# Substitutions in an antibody Fv against an archaeal Smr/MutS family protein

The target is an Smr/MutS family protein from Archaea, possibly a single domain of it.

Target sequence: MTQRPVIDVHGMTREEAVRTIRANLLAFYDMGFPEVHIIHGKGQGILRDTVRDLLRATTFVRKARSGRPNEGGSGVTVAVFS

Starting Fv, its residues marked HC (heavy chain) or LC (light chain) and numbered sequentially along each chain: VH: EVQLVESGGGLVKPGGSLKLSCTASGFTFSSYDMSWVRQTPEKRLEWVAFISPRGSYTYYPDTVKGRFTISRDNAENTLYLQMSSLKSEDTAIYYCARLPYTPDHYWGLGTTLTVSS VL: DIQMTQSPSSLSASLGGRVTITCKASQDIYSELAWYQHKPGKGPRLLIHYASTLQPGIPSRFSGSGSGRDYSFSISNLEPEDVATYYCLQDLTLGSFGAGTKLELK

All structures and binding effects here are computed rather than measured, and they may be mistaken.

## 1. HC G55D/LC Y50F

With HC G55D/LC Y50F, predicted binding is weaker than for the starting design, the first baseline. Originally, HC G55 in CDR-H2 grazes target D30, and LC Y50 in CDR-L2 rests against target R19. The variant has no reliable modelled pose. A new carboxylate near D30 could be repelled, but the pair does not separate the two effects.

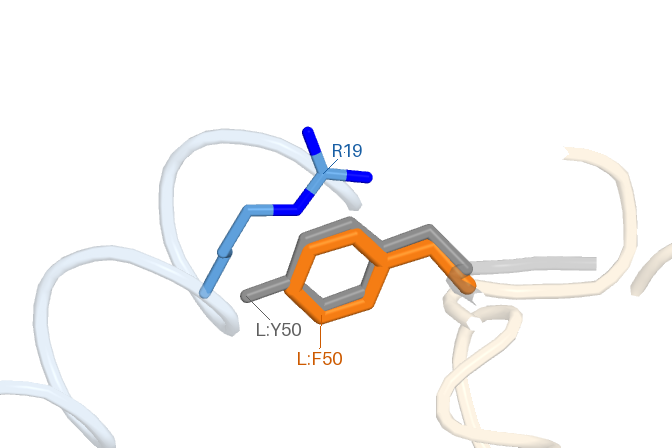
LC Y50F beside target R19, with the old side chain in gray, the new one in orange and the target in blue. Throughout, dashed lines are the polar contacts of just the one model drawn; the text counts only contacts that most of the models share.

## 2. HC P53L

HC P53L scores about level with the baseline. The CDR-H2 proline makes only marginal contact with target D30, whereas leucine forms a backbone hydrogen bond to it. Replacing proline frees a backbone NH, but the new bond brings no evident advantage, and the substitution is not kept.

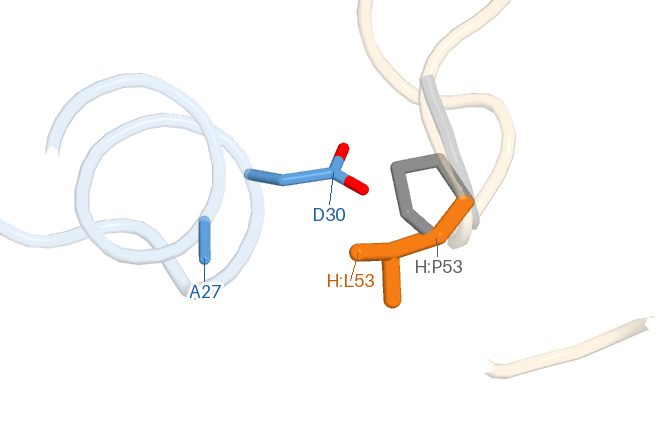
HC P53L with target A27 and D30.

## 3. HC G55S/HC Y59I

HC G55S/HC Y59I is predicted to bind much worse. In the baseline, HC G55 skirts target D30 and HC Y59, also in CDR-H2, lies against target T59. The variant cannot be placed with confidence. Serine may restrict a turn that needs glycine, or isoleucine may fail to replace the ring's broad surface.

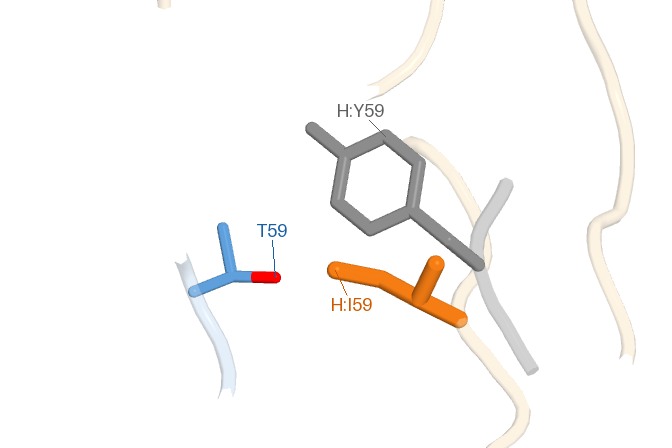
HC Y59I beside target T59.

## 4. LC Y50F

LC Y50F alone leaves predicted binding essentially unchanged and is not adopted. Phenylalanine rests against target R19 as tyrosine does, so the hydroxyl appears dispensable. This points to HC G55D as the likelier cause of the loss in design 1.

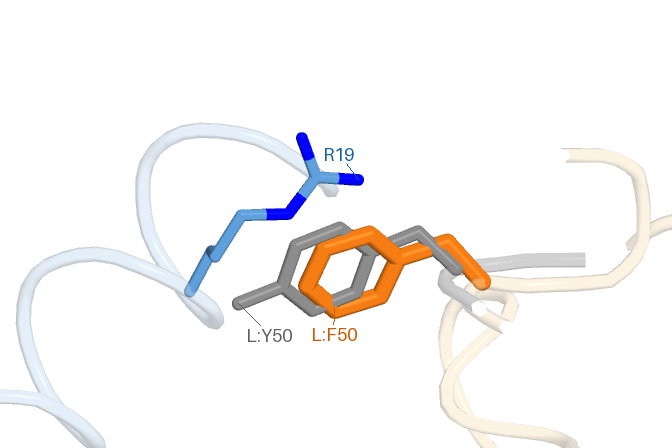
LC Y50F next to target R19.

## 5. LC D28S/LC Y30F

The double substitution LC D28S/LC Y30F scores far below the baseline. In CDR-L1, LC D28 forms a salt bridge with target R14, while LC Y30 lies against target R14, V18 and T50. No dependable pose emerges for the variant. Losing the charge pair is a plausible cause, although the missing hydroxyl could also matter.

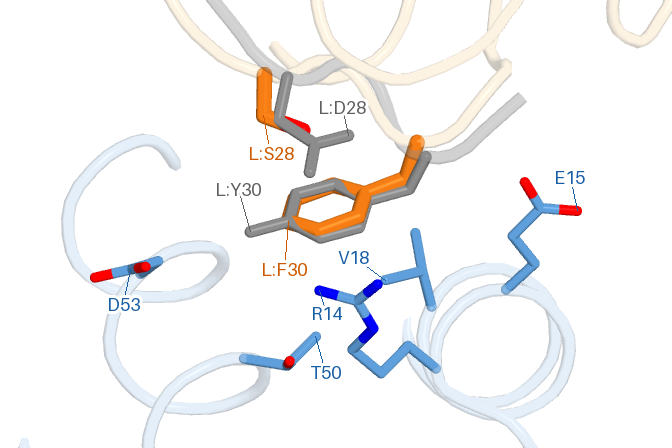
LC D28S/LC Y30F with target R14, E15, V18, T50 and D53.

## 6. HC F50Y/HC G55L

Predicted binding is much weaker with HC F50Y/HC G55L. HC F50 in CDR-H2 makes a nonpolar contact with target L26, and HC G55 sits at the edge of target D30. The variant's placement is uncertain. A hydroxyl may suit the leucine contact poorly, and another loss involving HC G55 suggests that this position has little tolerance for a side chain.

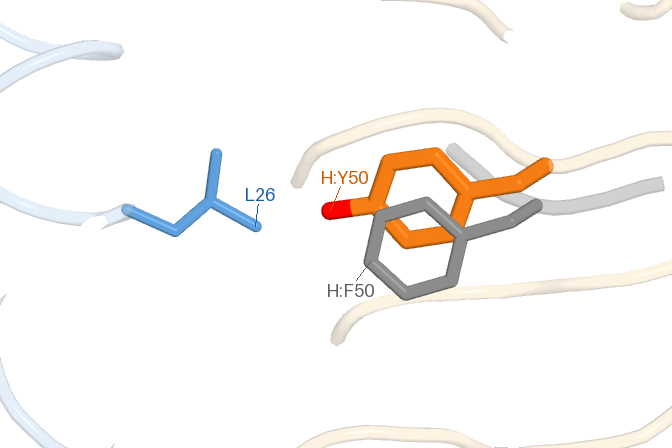
HC F50Y beside target L26.

## 7. LC S31G

LC S31G makes no appreciable difference to predicted binding. Serine and glycine at this CDR-L1 position both just brush target E15, so the side chain seems to contribute little here. The baseline keeps its serine.

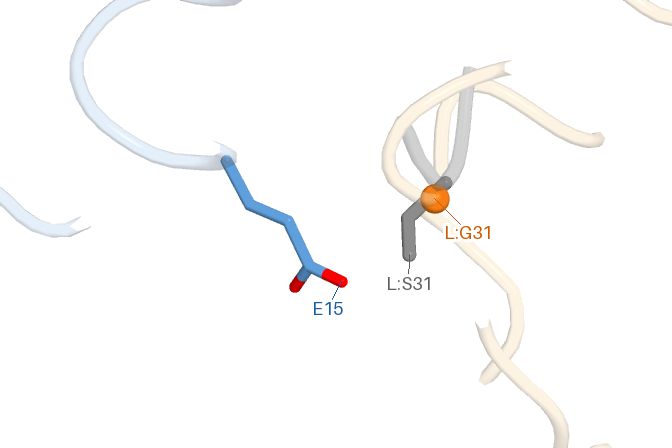
LC S31G near target E15.

## 8. HC S52Q

HC S52Q is predicted to bind far worse than the baseline. The CDR-H2 serine fits against target L26 and D30 and hydrogen-bonds to D30. Glutamine yields no trustworthy pose. It can also donate hydrogen bonds, but its longer side chain probably cannot reproduce serine's close geometry.

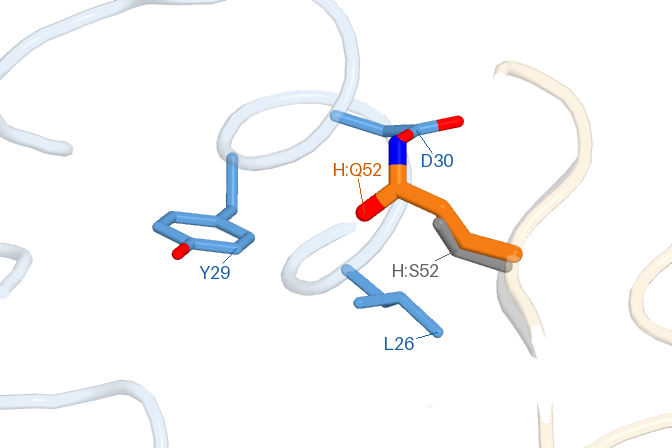
HC S52Q laid onto the baseline pose, with target L26, Y29 and D30.

## 9. HC R54Y

With HC R54Y, the design falls far below the baseline. The CDR-H2 arginine lies along target D30 and M31 and makes a backbone hydrogen bond to D30. The tyrosine variant has no well-defined pose. A flexible, positive side chain plausibly suits this acidic spot better than a rigid, neutral ring.

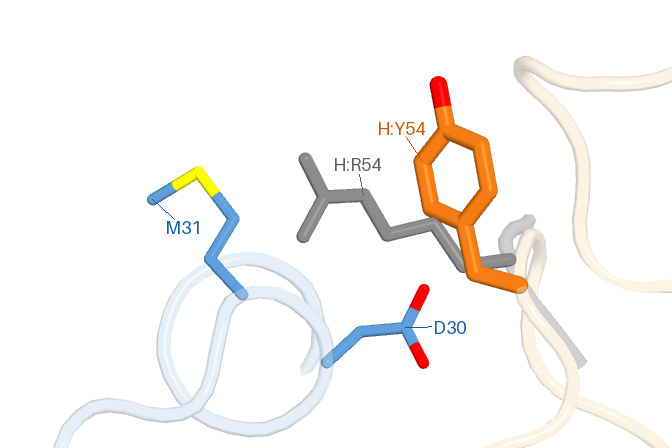
HC R54Y with target D30 and M31.

## 10. HC P53A/HC S56K

HC P53A/HC S56K is predicted to bind better and becomes the baseline. Alanine gains a backbone hydrogen bond to target D30, which proline only grazes. Lysine gives up serine's side-chain hydrogen bond to D30, keeps the backbone one, and lies against target Y29 and D30. Elsewhere, HC D33 comes close to the like-charged D30, and LC E32 leaves target V18.

Lysine's added surface and positive charge may help, especially as a similar backbone bond brings no gain in design 2. Neither substitution is tested alone, however.

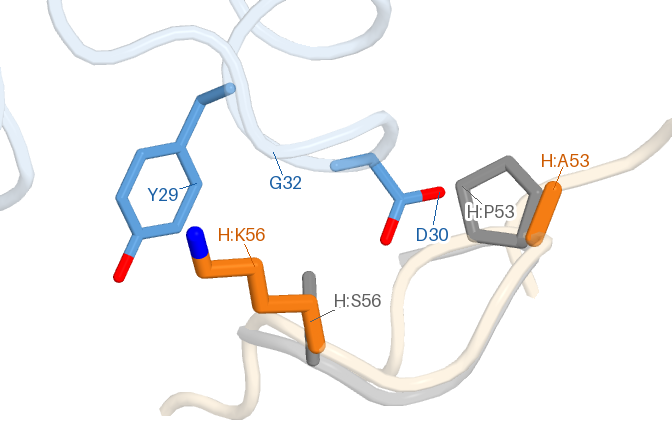
HC P53A/HC S56K with target Y29, D30 and G32.

## 11. HC D104N/LC E32Q

Predicted binding is stronger with HC D104N/LC E32Q, and both substitutions are carried forward. HC position 104 in CDR-H3 has no persistent target contact before or after. In the preceding baseline, LC E32 in CDR-L1 touches target R22 and forms a salt bridge with it; glutamine instead lies against target V18 and R19. LC S31 loses a hydrogen bond to target E15, and LC D91 loses its backbone bond to R22.

These contacts do not readily explain the gain. A neutral amide may be easier to bury beside V18, but the HC substitution could act indirectly.

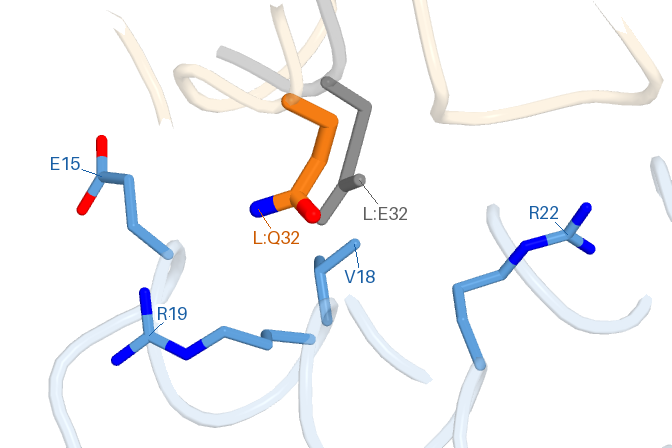
LC E32Q with target E15, V18, R19 and R22.

## 12. HC S52R/LC L92F

HC S52R/LC L92F scores below the baseline. Arginine still touches target L26 and D30, and replaces serine's hydrogen bond to D30 with a salt bridge. HC D33 moves away from D30, but HC A53 and HC R54 lose their backbone bonds to it.

In CDR-L3, phenylalanine gives up leucine's backbone bond to target R22 and contacts target V18, D53, L54 and A57. LC Y30 gains contact and a hydrogen bond with target D53, and LC D91 regains its bond to R22. The new contacts may not repay the disruption of CDR-H2, a reading consistent with the loss for glutamine at HC 52.

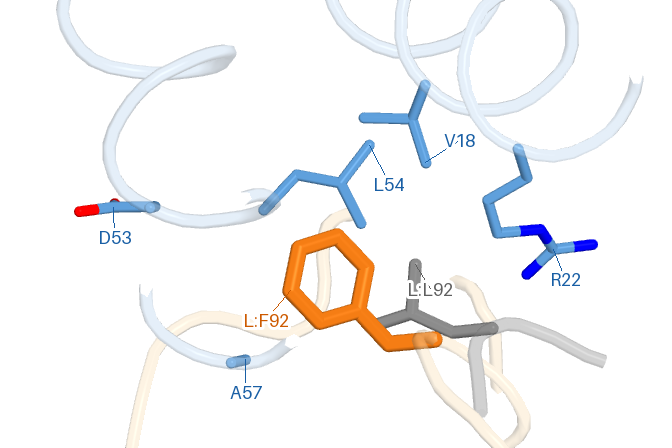
LC L92F with target V18, R22, D53, L54 and A57.

## 13. HC R54S

HC R54S weakens predicted binding. Serine keeps the backbone bond to target D30 and adds a side-chain hydrogen bond, but lacks arginine's packing against D30 and M31. HC K56 gains a hydrogen bond to the backbone of target Y29, and HC D33 withdraws from D30. Meanwhile, HC S52 loses its packing against D30 and HC A53 its backbone bond. Taken with design 9, this suggests that arginine's charge and flexible reach matter more than another hydrogen bond.

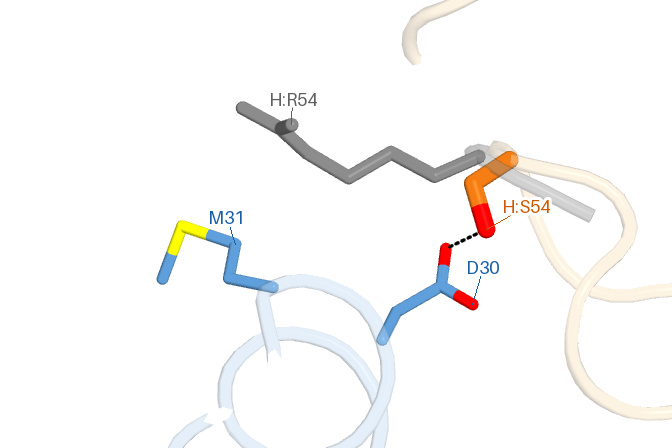
HC R54S beside target D30 and M31.

## 14. HC Y57D

The design carrying HC Y57D is predicted to bind much worse. The CDR-H2 tyrosine nestles against target L26, Y29 and F60 and hydrogen-bonds to target T59. With aspartate, no convincing pose is found. A short, charged side chain is probably a poor replacement for a ring on this largely hydrophobic patch.

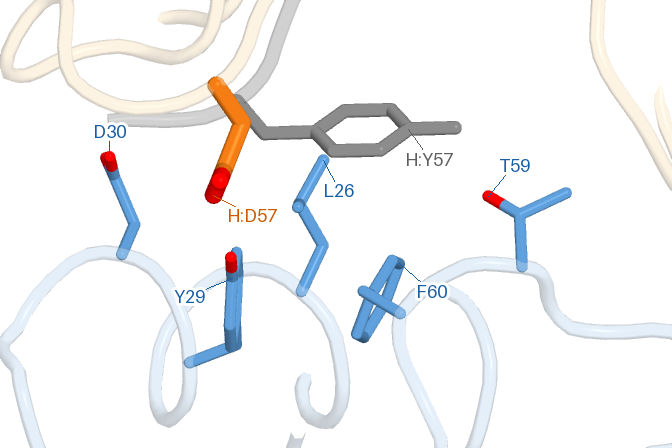
HC Y57D laid onto the baseline pose, with target L26, Y29, D30, T59 and F60.

## 15. HC Y57W/LC L92E

HC Y57W/LC L92E scores far below the baseline, where HC Y57 covers the same hydrophobic patch and LC L92 makes a backbone bond to target R22. The variant's pose is unresolved. Tryptophan is bulkier and lacks the hydroxyl for target T59, while glutamate brings charge near a partly nonpolar surface. Either could be responsible.

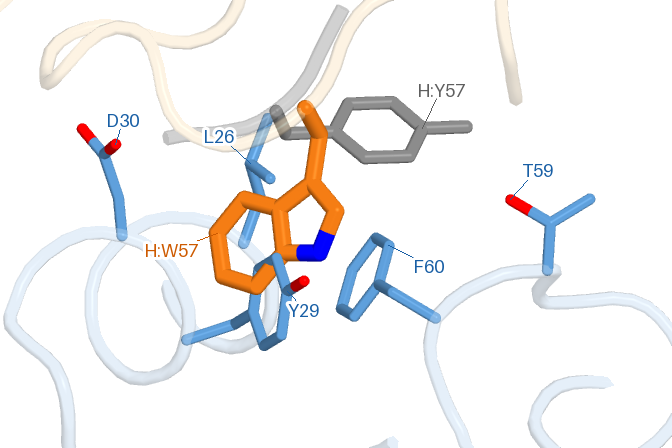
HC Y57W laid onto the baseline pose, with target L26, Y29, D30, T59 and F60.

## 16. LC L94P

LC L94P is predicted to bind better and is kept. Neither leucine nor proline at this CDR-L3 position touches the target consistently, and LC Q32 loses its contact with target R19. The contacts do not account for the gain; proline may stiffen the loop in a useful shape.

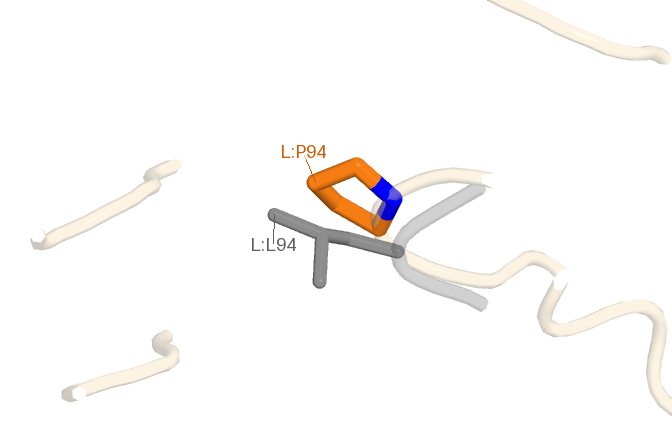
LC L94P, with no target residue close enough to be drawn.

## What the predictions favor

Design 16 is the best overall, combining HC P53A/HC S56K/HC D104N/LC E32Q/LC L94P. It is predicted to bind far better than the starting Fv, with moderate confidence in the modelled interface.

Final sequence: VH: EVQLVESGGGLVKPGGSLKLSCTASGFTFSSYDMSWVRQTPEKRLEWVAFISARGKYTYYPDTVKGRFTISRDNAENTLYLQMSSLKSEDTAIYYCARLPYTPNHYWGLGTTLTVSS VL: DIQMTQSPSSLSASLGGRVTITCKASQDIYSQLAWYQHKPGKGPRLLIHYASTLQPGIPSRFSGSGSGRDYSFSISNLEPEDVATYYCLQDLTPGSFGAGTKLELK

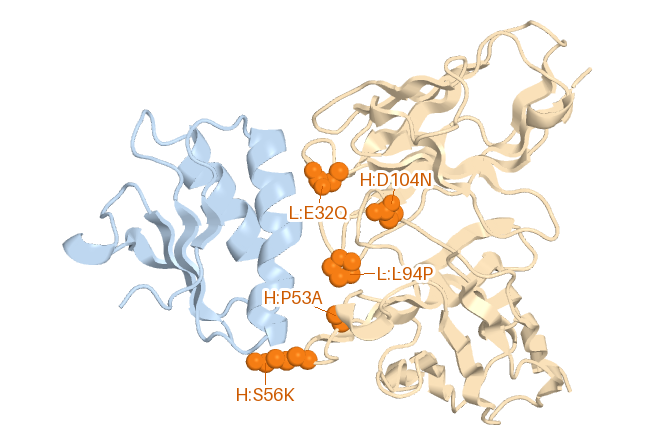
The final complex, with the target in pale blue, the binder in pale orange and the side chains that differ from the start as orange spheres.

The predictions favor a CDR-H2 that surrounds target D30, with a small hydroxyl at HC 52, arginine at HC 54, and backbone hydrogen bonds from HC 53, 54 and 56. Alanine at HC 53 and lysine at HC 56 are favored as a pair. Beside them, HC F50 covers target L26, and tyrosine at HC 57 supplies a ring for target L26, Y29 and F60 and a hydroxyl for T59.

On the light chain, the favored design keeps acidic LC D28 opposite target R14 and aromatic rings at LC 30 and LC 50, against target V18 and R19 respectively. LC D91 and LC L92 hold target R22 through backbone bonds, with the leucine also touching target L54. Neutral amides at LC 32 and HC 104 are favored together, as is proline at LC 94.

The predictions argue against long side chains at HC 52, tyrosine or serine at HC 54, and aspartate at HC 57. Replacing HC G55 or altering the LC D28/LC Y30 pair also looks risky, though that evidence comes only from double substitutions. An added salt bridge or hydrogen bond is no assurance of stronger predicted binding when neighboring contacts are lost.